Sequence changes in a nanobody against a sulfotransferase domain-containing protein

The target, a sulfotransferase domain-containing protein from Actinomycetes (possibly a single domain): MRERVPAPVKRIVHFGSRSYGRITAPARMLPSFLICGGQRCGTTSLYRALSAHPVVLKAVLHKGVHYFDTSYHRGMAWYRGHFPLQRTAMKVEQRYGVPAQTFESSPYYMYHPHAVARIARDLPTVRLVVLVRDPVERAYSHHAHELARGFESEPSFAKVLALEPDRLRGQEERLLADPTYYSFAHQHHAYRARGEYARYLAEMAQRVGRERILVVESERFFTDPSSVYAEVLDFLDLPRSTPGLRPPQRPAPPRRDGRGRAP

The starting nanobody, numbered sequentially rather than by an antibody scheme: EVQLVESGGGVVQPGGSLRLSCAASGFTFSRYPMAWYRQAAGIERELIASITPKGLTAYVDSVKGRFTISRDNSENTMYLQMNSLRAEDTGLYYCARLNYNDPDSAYWGQGTLVTVSS

The two are predicted to dock like this:
């Protein structure tokens, strides 16, 4: 579909869809859970598996809305406008006898210094799903990913790790002091820092409550996806045996050489 | 038709306790998340506590440690145990059947009044 539509027409259609979403926001769902990270830990594969579940309705335009990290200034009506109509949720509920759920996947939420507090305040009953991966493998995949996107110009993995302390110096402090500040380096060049999961998970537990967070090792998801998927469904109160439900495909780890799919 | 009936409200002194109940009918109670909201005079309803079908709870900070939400799926009943009550806890308490985080699509009871006065 995208290959047959010129870029200007795609931009006009996209703008119209967001405007319609904002106007209809009061009649739309809010997410009951979020995939918050980690980036390059298999969140796209988990997103696809959950999107295939018959009582799970994905966000309308994008898998990741990025409201709680970089677009918070746009307001809740803007965020809510990205989710399906409540009428659609009611049809799903009538057919399956359980409440419909909706979600999005924005892996920067885990790392962004304000996102988790904003989530806890605005979605007080939300559940969070997080994938964690060997930090070295995550960092390597992240560097390759940013190279491929043109957001990183240094091709040496060892050099980007050496550059990181200087690139990140003062960035988190500025983000904390000014909630409107945007840091390109914090978002795109934190190859080591985003893999230091303990402090981000501790913040999530403090703000949201440990029982509302499911942490899954990516390596388990890569090797036994059916078992992990069942665990996620149980956590989310989603039925395991639903007509049309298919086992998730074996998730591919993000590529080491920079050609992995973005979360 | 969905029906939610709250009970157990009343007048209590600061530091006292009350237990609220919500009797549910007209739907498969065990499949739905439930919540307690409260509304003080002149203020919009606010979420107090929620509970998922399998018993996972969430509380707002102002009631953590003092209030306990629970459910009995065999009796189609949700409860709110309120301890160490304060004057600011005064208000109408509503039982709600949630569509996760969305009060606009919730089903509501009529409310039960809790008055905390010295």

All structures and outcomes described here are computed predictions that have not been verified by experiment.

1. With P33A, the binder was expected to bind far less tightly than the starting design. Pro33, in CDR1, only grazed the target's Pro99, yet the alanine variant could not be placed reliably. So small a contact hardly explained the loss, and the proline may have mattered more for the shape of its loop.

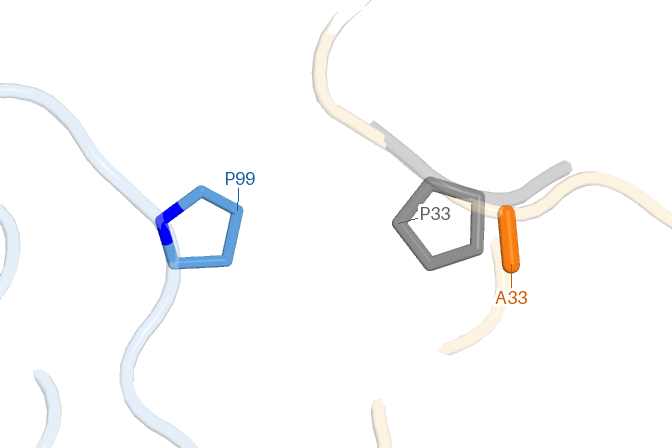
P33A beside the target's Pro99, with the old side chain in gray, the new one in orange and the target in blue. Dashes in these pictures mark polar contacts in a single prediction; some don't hold up in repeat predictions, and the text doesn't count them.

2. Introducing R97E sharply decreased the predicted affinity. Arg97, in CDR3, had formed a salt bridge with the target's Glu93, and no convincing complex emerged with glutamate there. Reversing the charge presumably turned an attraction into a repulsion between two carboxylates.

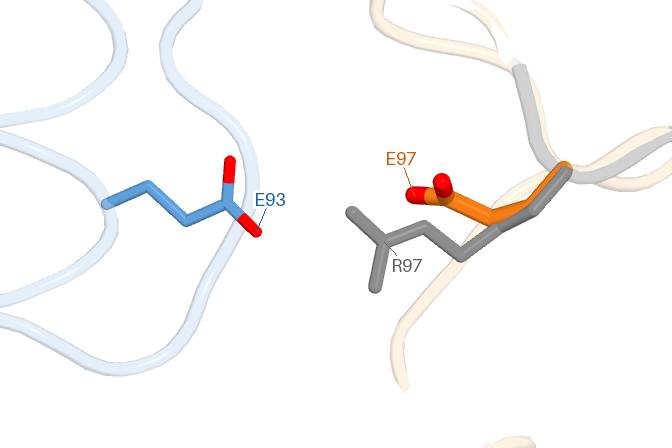
R97E laid onto the earlier design's pose, with the target's Glu93.

3. P33F came out worse than the running best in predicted binding. The proline's light touch on the target's Pro99 again gave way to an uncertain pose. Since neither a small side chain nor a large one had served, proline's backbone constraint seemed the likelier requirement.

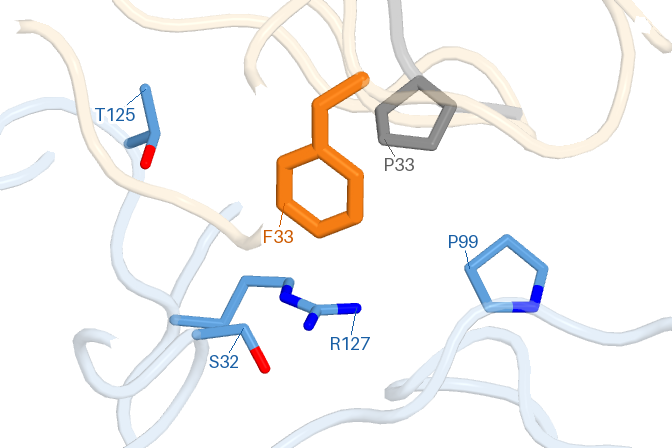
P33F among the target's Ser32, Pro99, Thr125 and Arg127.

4. In the variant combining P33V, K54N and D102N, modelled recognition of the target was far poorer than in the running best. Besides replacing the CDR1 proline, it removed the charges behind two salt bridges, from Lys54 in CDR2 to the target's Asp234 and from Asp102 in CDR3 to the target's Arg80. There was no dependable pose to inspect, and the loss could not be assigned to one change.

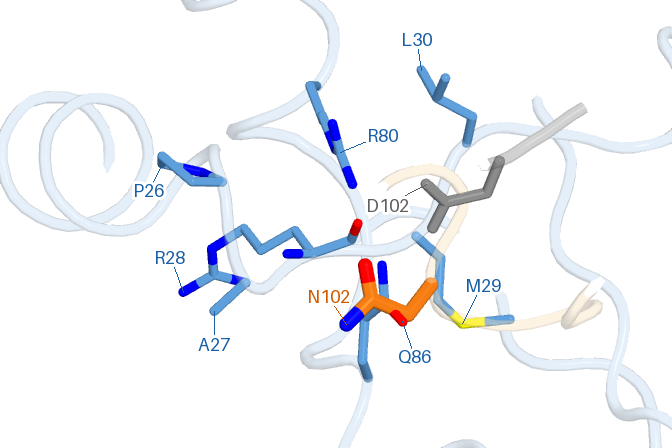
D102N laid onto the earlier design's pose, near the target's Arg28, Arg80 and Gln86.

5. Modelling L56I, Y100S and S105Y together suggested better binding, and this variant became the running best. In CDR2, Ile56 kept the leucine's contacts with the target's Glu211 and Arg212 but exchanged Arg127 for Phe235. In CDR3, Tyr100 had lain against the target's Ser32, Pro99, Gln101 and Arg127, whereas serine merely brushed Leu30 and Gln86. The binder's Ser105 had hydrogen-bonded to the target's Gln86; tyrosine instead rested against Gln86 and Met90 and reached the backbone of Pro26 with a hydrogen bond. The new packing may have outweighed what was lost, although this variant alone could not apportion the credit.

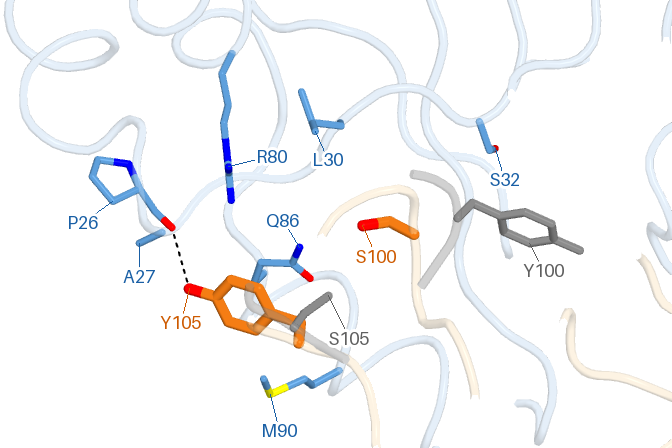
Y100S and S105Y, with target residues including Pro26, Leu30, Ser32, Gln86 and Met90.

6. The predicted effect of P53K, R97L and Y105F was strongly unfavorable, leaving no trustworthy pose. Pro53, in CDR2, had sat against the target's Asp237. In CDR3, leucine could not reproduce the salt bridge to the target's Glu93, and phenylalanine lacked the hydroxyl for bonding to the target's Pro26 backbone. Any of these losses could have contributed.

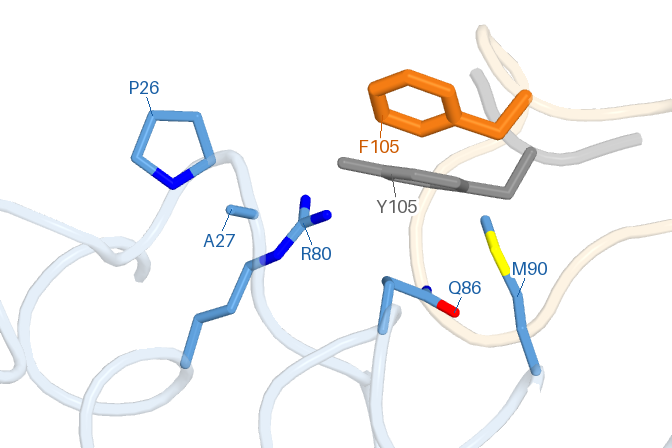
Y105F laid onto the earlier design's pose, near the target's Pro26, Gln86 and Met90.

7. With R31Y, S100G and Y105L, the binder was expected to bind less tightly. In CDR1, Tyr31 leaned on the target's Gly97 and Val98 but lacked the arginine's hydrogen bond to the Gly97 backbone. The binder's Gly100, like the serine before it, made little contact, while Leu105 kept the target's Gln86 and lost Pro26 and Met90. Elsewhere, the binder's Ile56 left the target's Arg212. Gains that included a salt bridge from the binder's Lys54 to the target's Asp237 evidently did not compensate.

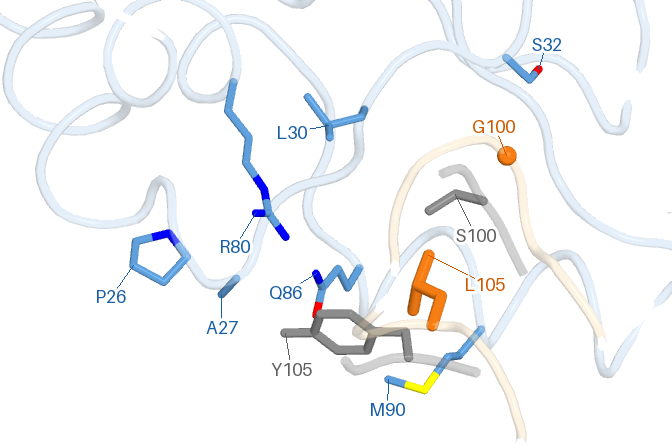
Y105L and S100G, with target residues including Pro26, Ser32, Gln86 and Met90.

8. Introducing S50I greatly decreased the computed affinity. Ser50, in CDR2, had only just reached the target's Thr125, and the isoleucine variant found no well-defined position on the target. A bulky, branched side chain may have crowded this spot or disturbed neighboring binder loops, but the contacts did not settle the cause.

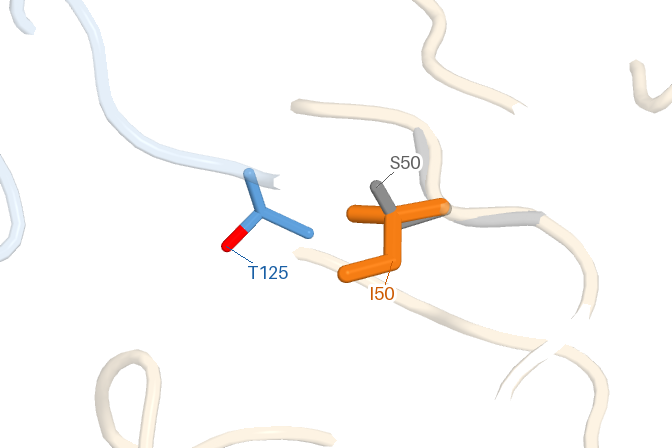
S50I laid onto the earlier design's pose, with the target's Thr125.

9. The combination of Y32Q, R97Y and N101W was predicted to be far worse than the running best, and its placement was unreliable. The binder's Tyr32 had hydrogen-bonded to the target's Glu93 and covered Pro99, while Arg97 supplied the salt bridge to that same glutamate. The binder's Asn101, in CDR3, had touched the target's Leu30 and hydrogen-bonded to Thr125 and the Pro31 backbone. Replacing both partners of Glu93 was a plausible cause, but the three changes were not separated.

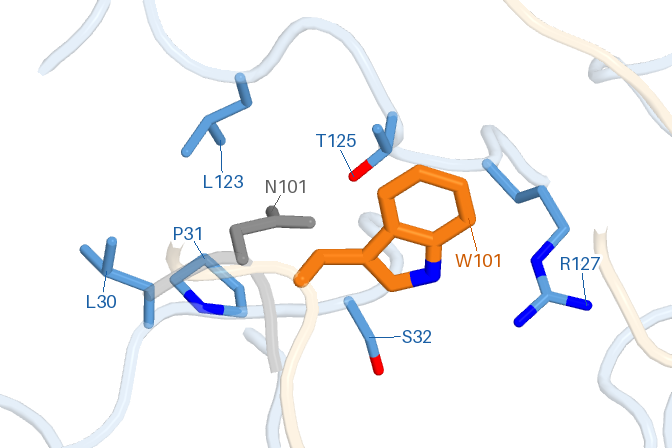
N101W laid onto the earlier design's pose, near the target's Leu30, Pro31, Ser32 and Thr125.

10. In the I56E variant, predicted recognition was much poorer than in the running best, and no credible complex formed. The binder's Ile56 had nestled against the target's Glu211, Arg212 and Phe235. Despite the nearby arginine, this patch seemed to favor a nonpolar side chain, perhaps because a carboxylate would have to shed water beside a phenyl ring and another acid.

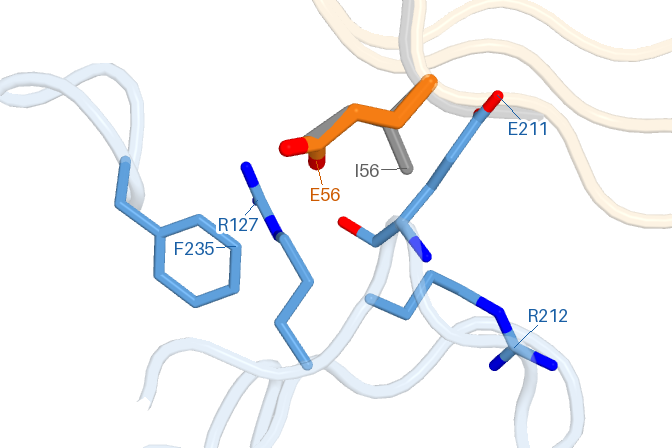
I56E laid onto the earlier design's pose, with the target's Arg127, Glu211, Arg212 and Phe235.

11. Modelling Y105S suggested poorer binding. Restoring the original serine removed the hydrogen bond to the target's Pro26 backbone and the contact with Met90, leaving only a glancing touch on Gln86. This reversion isolated one of the changes in variant 5 and supported a contribution from the tyrosine itself.

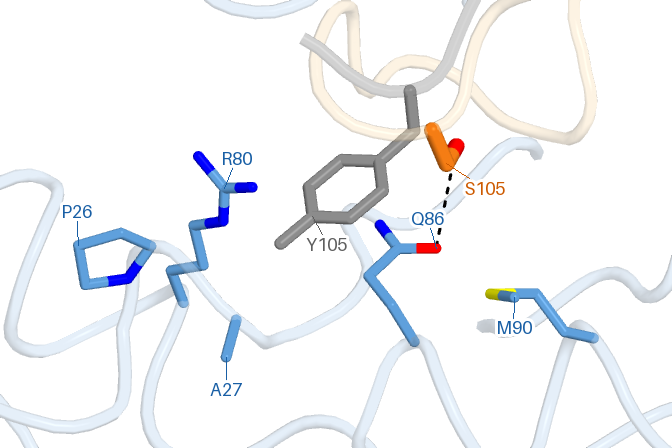
Y105S near the target's Pro26, Gln86 and Met90.

12. The computed effect of N101R was strongly unfavorable. The asparagine had made hydrogen bonds to the target's Thr125 and Pro31 backbone beside Leu30, whereas the arginine variant's contacts were too uncertain to interpret. A flexible, positively charged side chain may have been poorly suited to a site close to the target's Arg127.

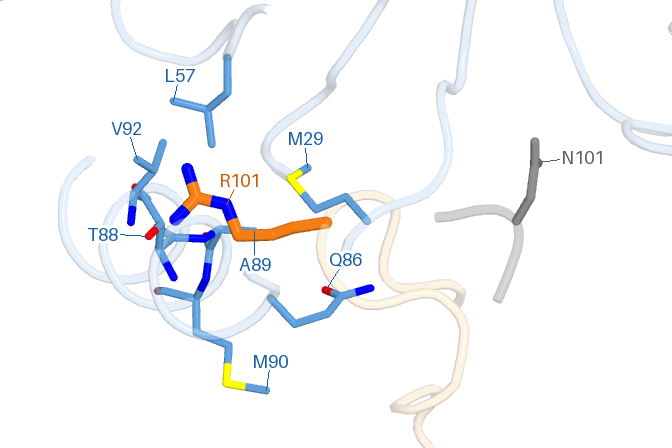
N101R with target residues including Met29, Leu57, Gln86 and Met90.

13. With R31I, the binder was expected to bind about as tightly, and the running best kept its arginine. Isoleucine gave up the hydrogen bond to the target's Gly97 backbone, stayed against Val98 and added contact with Pro99. Either the hydrogen bond was worth little or the extra nonpolar contact made up for it.

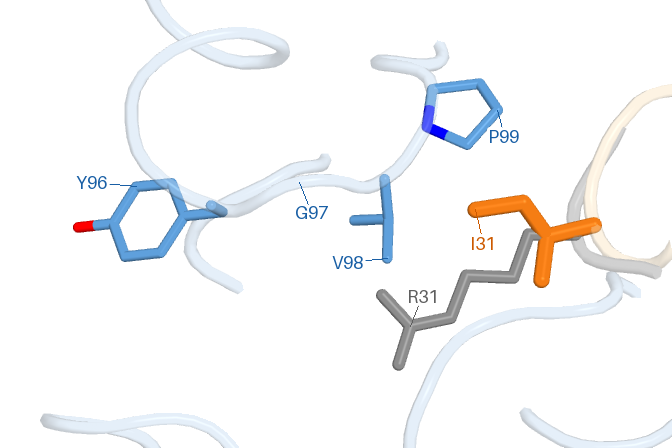
R31I beside the target's Tyr96, Gly97, Val98 and Pro99.

14. Introducing R97K left the predicted affinity essentially unchanged, and the change was not carried forward. Lysine preserved the salt bridge with the target's Glu93, which also gained a hydrogen bond from the binder's Asn99. Set beside the glutamate variant and the combinations containing leucine or tyrosine here, this suggested that positive charge mattered more than arginine's particular shape.

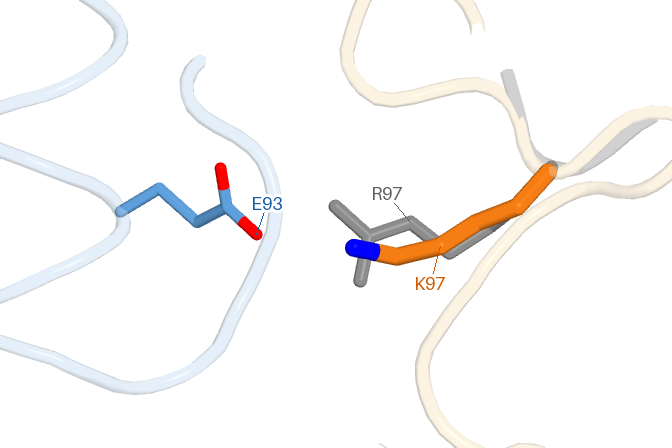
R97K with the target's Glu93.

15. Y105T fell below the running best in predicted binding. Threonine still lay against the target's Gln86 but reached neither Met90 nor the Pro26 backbone. As with serine, a hydroxyl on a short side chain seemed a poor substitute for one carried at the end of an aromatic ring.

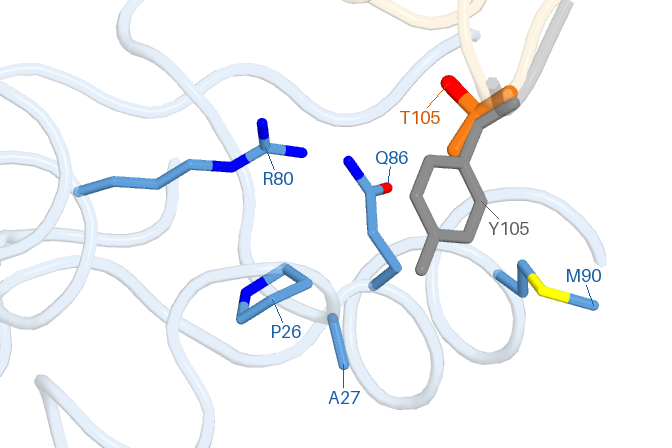
Y105T near the target's Pro26, Gln86 and Met90.

16. In the D102N variant, modelled recognition improved, making it the new running best. The aspartate's salt bridge with the target's Arg80 became a hydrogen bond, and asparagine added another to the target's Arg28 backbone. The binder's Ser100 gained contact with the target's Met29 and a hydrogen bond to Gln86, although Tyr105 lost its bond to the target's Pro26. An amide can donate as well as accept hydrogen bonds, which may have suited this site better. In hindsight, the loss in variant 4 more likely came from the other two changes, though the background differed.

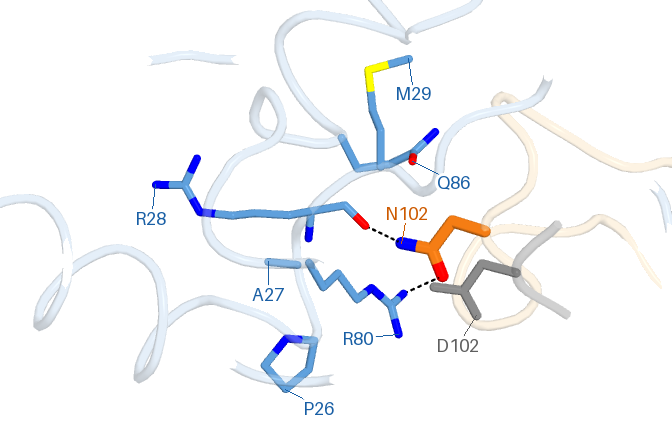
D102N with target residues including Arg28, Met29, Arg80 and Gln86.

17. Modelling N101W on its own suggested better binding, and the change was kept. Tryptophan gave up the asparagine's hydrogen bonds to the target's Thr125 and Pro31 backbone, retained Ser32, and spread across Pro99, Gln101, Arg127 and Asp237. This was much of the surface that the binder's Tyr100 had originally covered, and a broad, neutral ring probably suited it where arginine had not. Among other shifts, the binder's Lys54 backbone gained a hydrogen bond to the target's Asp237, while Ser100 lost its recent contacts and framework Leu47 left the target's Pro124. The result pointed to Y32Q or R97Y as the likelier trouble in variant 9, although that variant also lacked D102N.

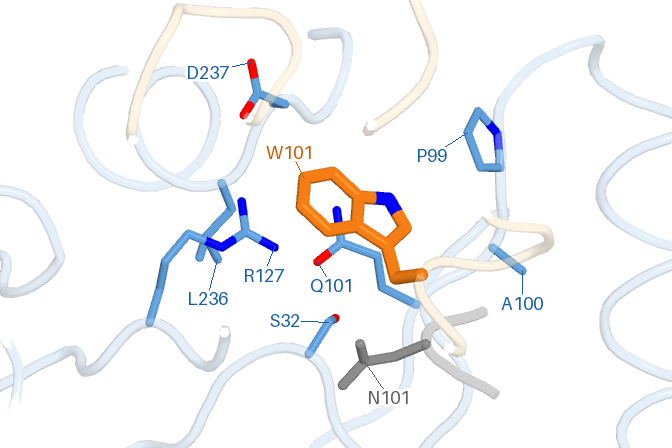
N101W with target residues including Ser32, Pro99, Gln101, Arg127 and Asp237.

Variant 17 was the best design overall. It carried L56I, Y100S, N101W, D102N and S105Y, had a confidently modelled interface, and was predicted to bind far better than the starting nanobody.

Its sequence: EVQLVESGGGVVQPGGSLRLSCAASGFTFSRYPMAWYRQAAGIERELIASITPKGITAYVDSVKGRFTISRDNSENTMYLQMNSLRAEDTGLYYCARLNSWNPDYAYWGQGTLVTVSS

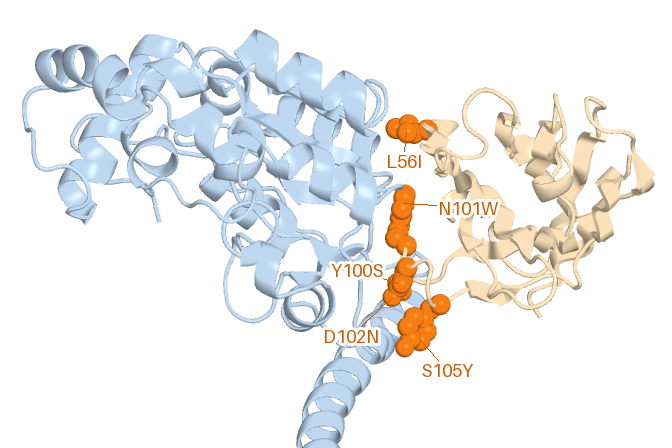
The whole final complex, with the target in pale blue, the binder in pale orange and the side chains that differ from the start as orange spheres.

Against this target, the predictions favored an interface carried largely by CDR3. They called for a positive charge, arginine or lysine, at binder position 97 to meet the target's Glu93, and for tryptophan at 101 to cover the surface around the target's Ser32, Pro99 and Arg127. At binder position 102, a neutral amide did better than an acid, bonding in the final model to the target's Gln86 and Arg28 backbone while the binder's Asp104 paired with Arg80. Binder position 105 favored tyrosine, which in that model lay against the target's Gln86 and again bonded to the Pro26 backbone. A small serine was accommodated at 100, though its own effect was never isolated.

Outside CDR3, the predictions favored a nonpolar side chain at binder position 56, against the target's Phe235, along with proline at 33 and a small residue at 50, while position 31 accepted arginine or isoleucine. The binder's Tyr32 engaged the target's Glu93, and Pro53 and Lys54 met the acidic patch at Asp234 and Asp237; these seemed worth keeping, although they were changed only in combinations. The changes to avoid, by these predictions, were an acid at binder position 56 or 97, arginine at 101, isoleucine at 50, a short side chain at 105 and replacement of Pro33.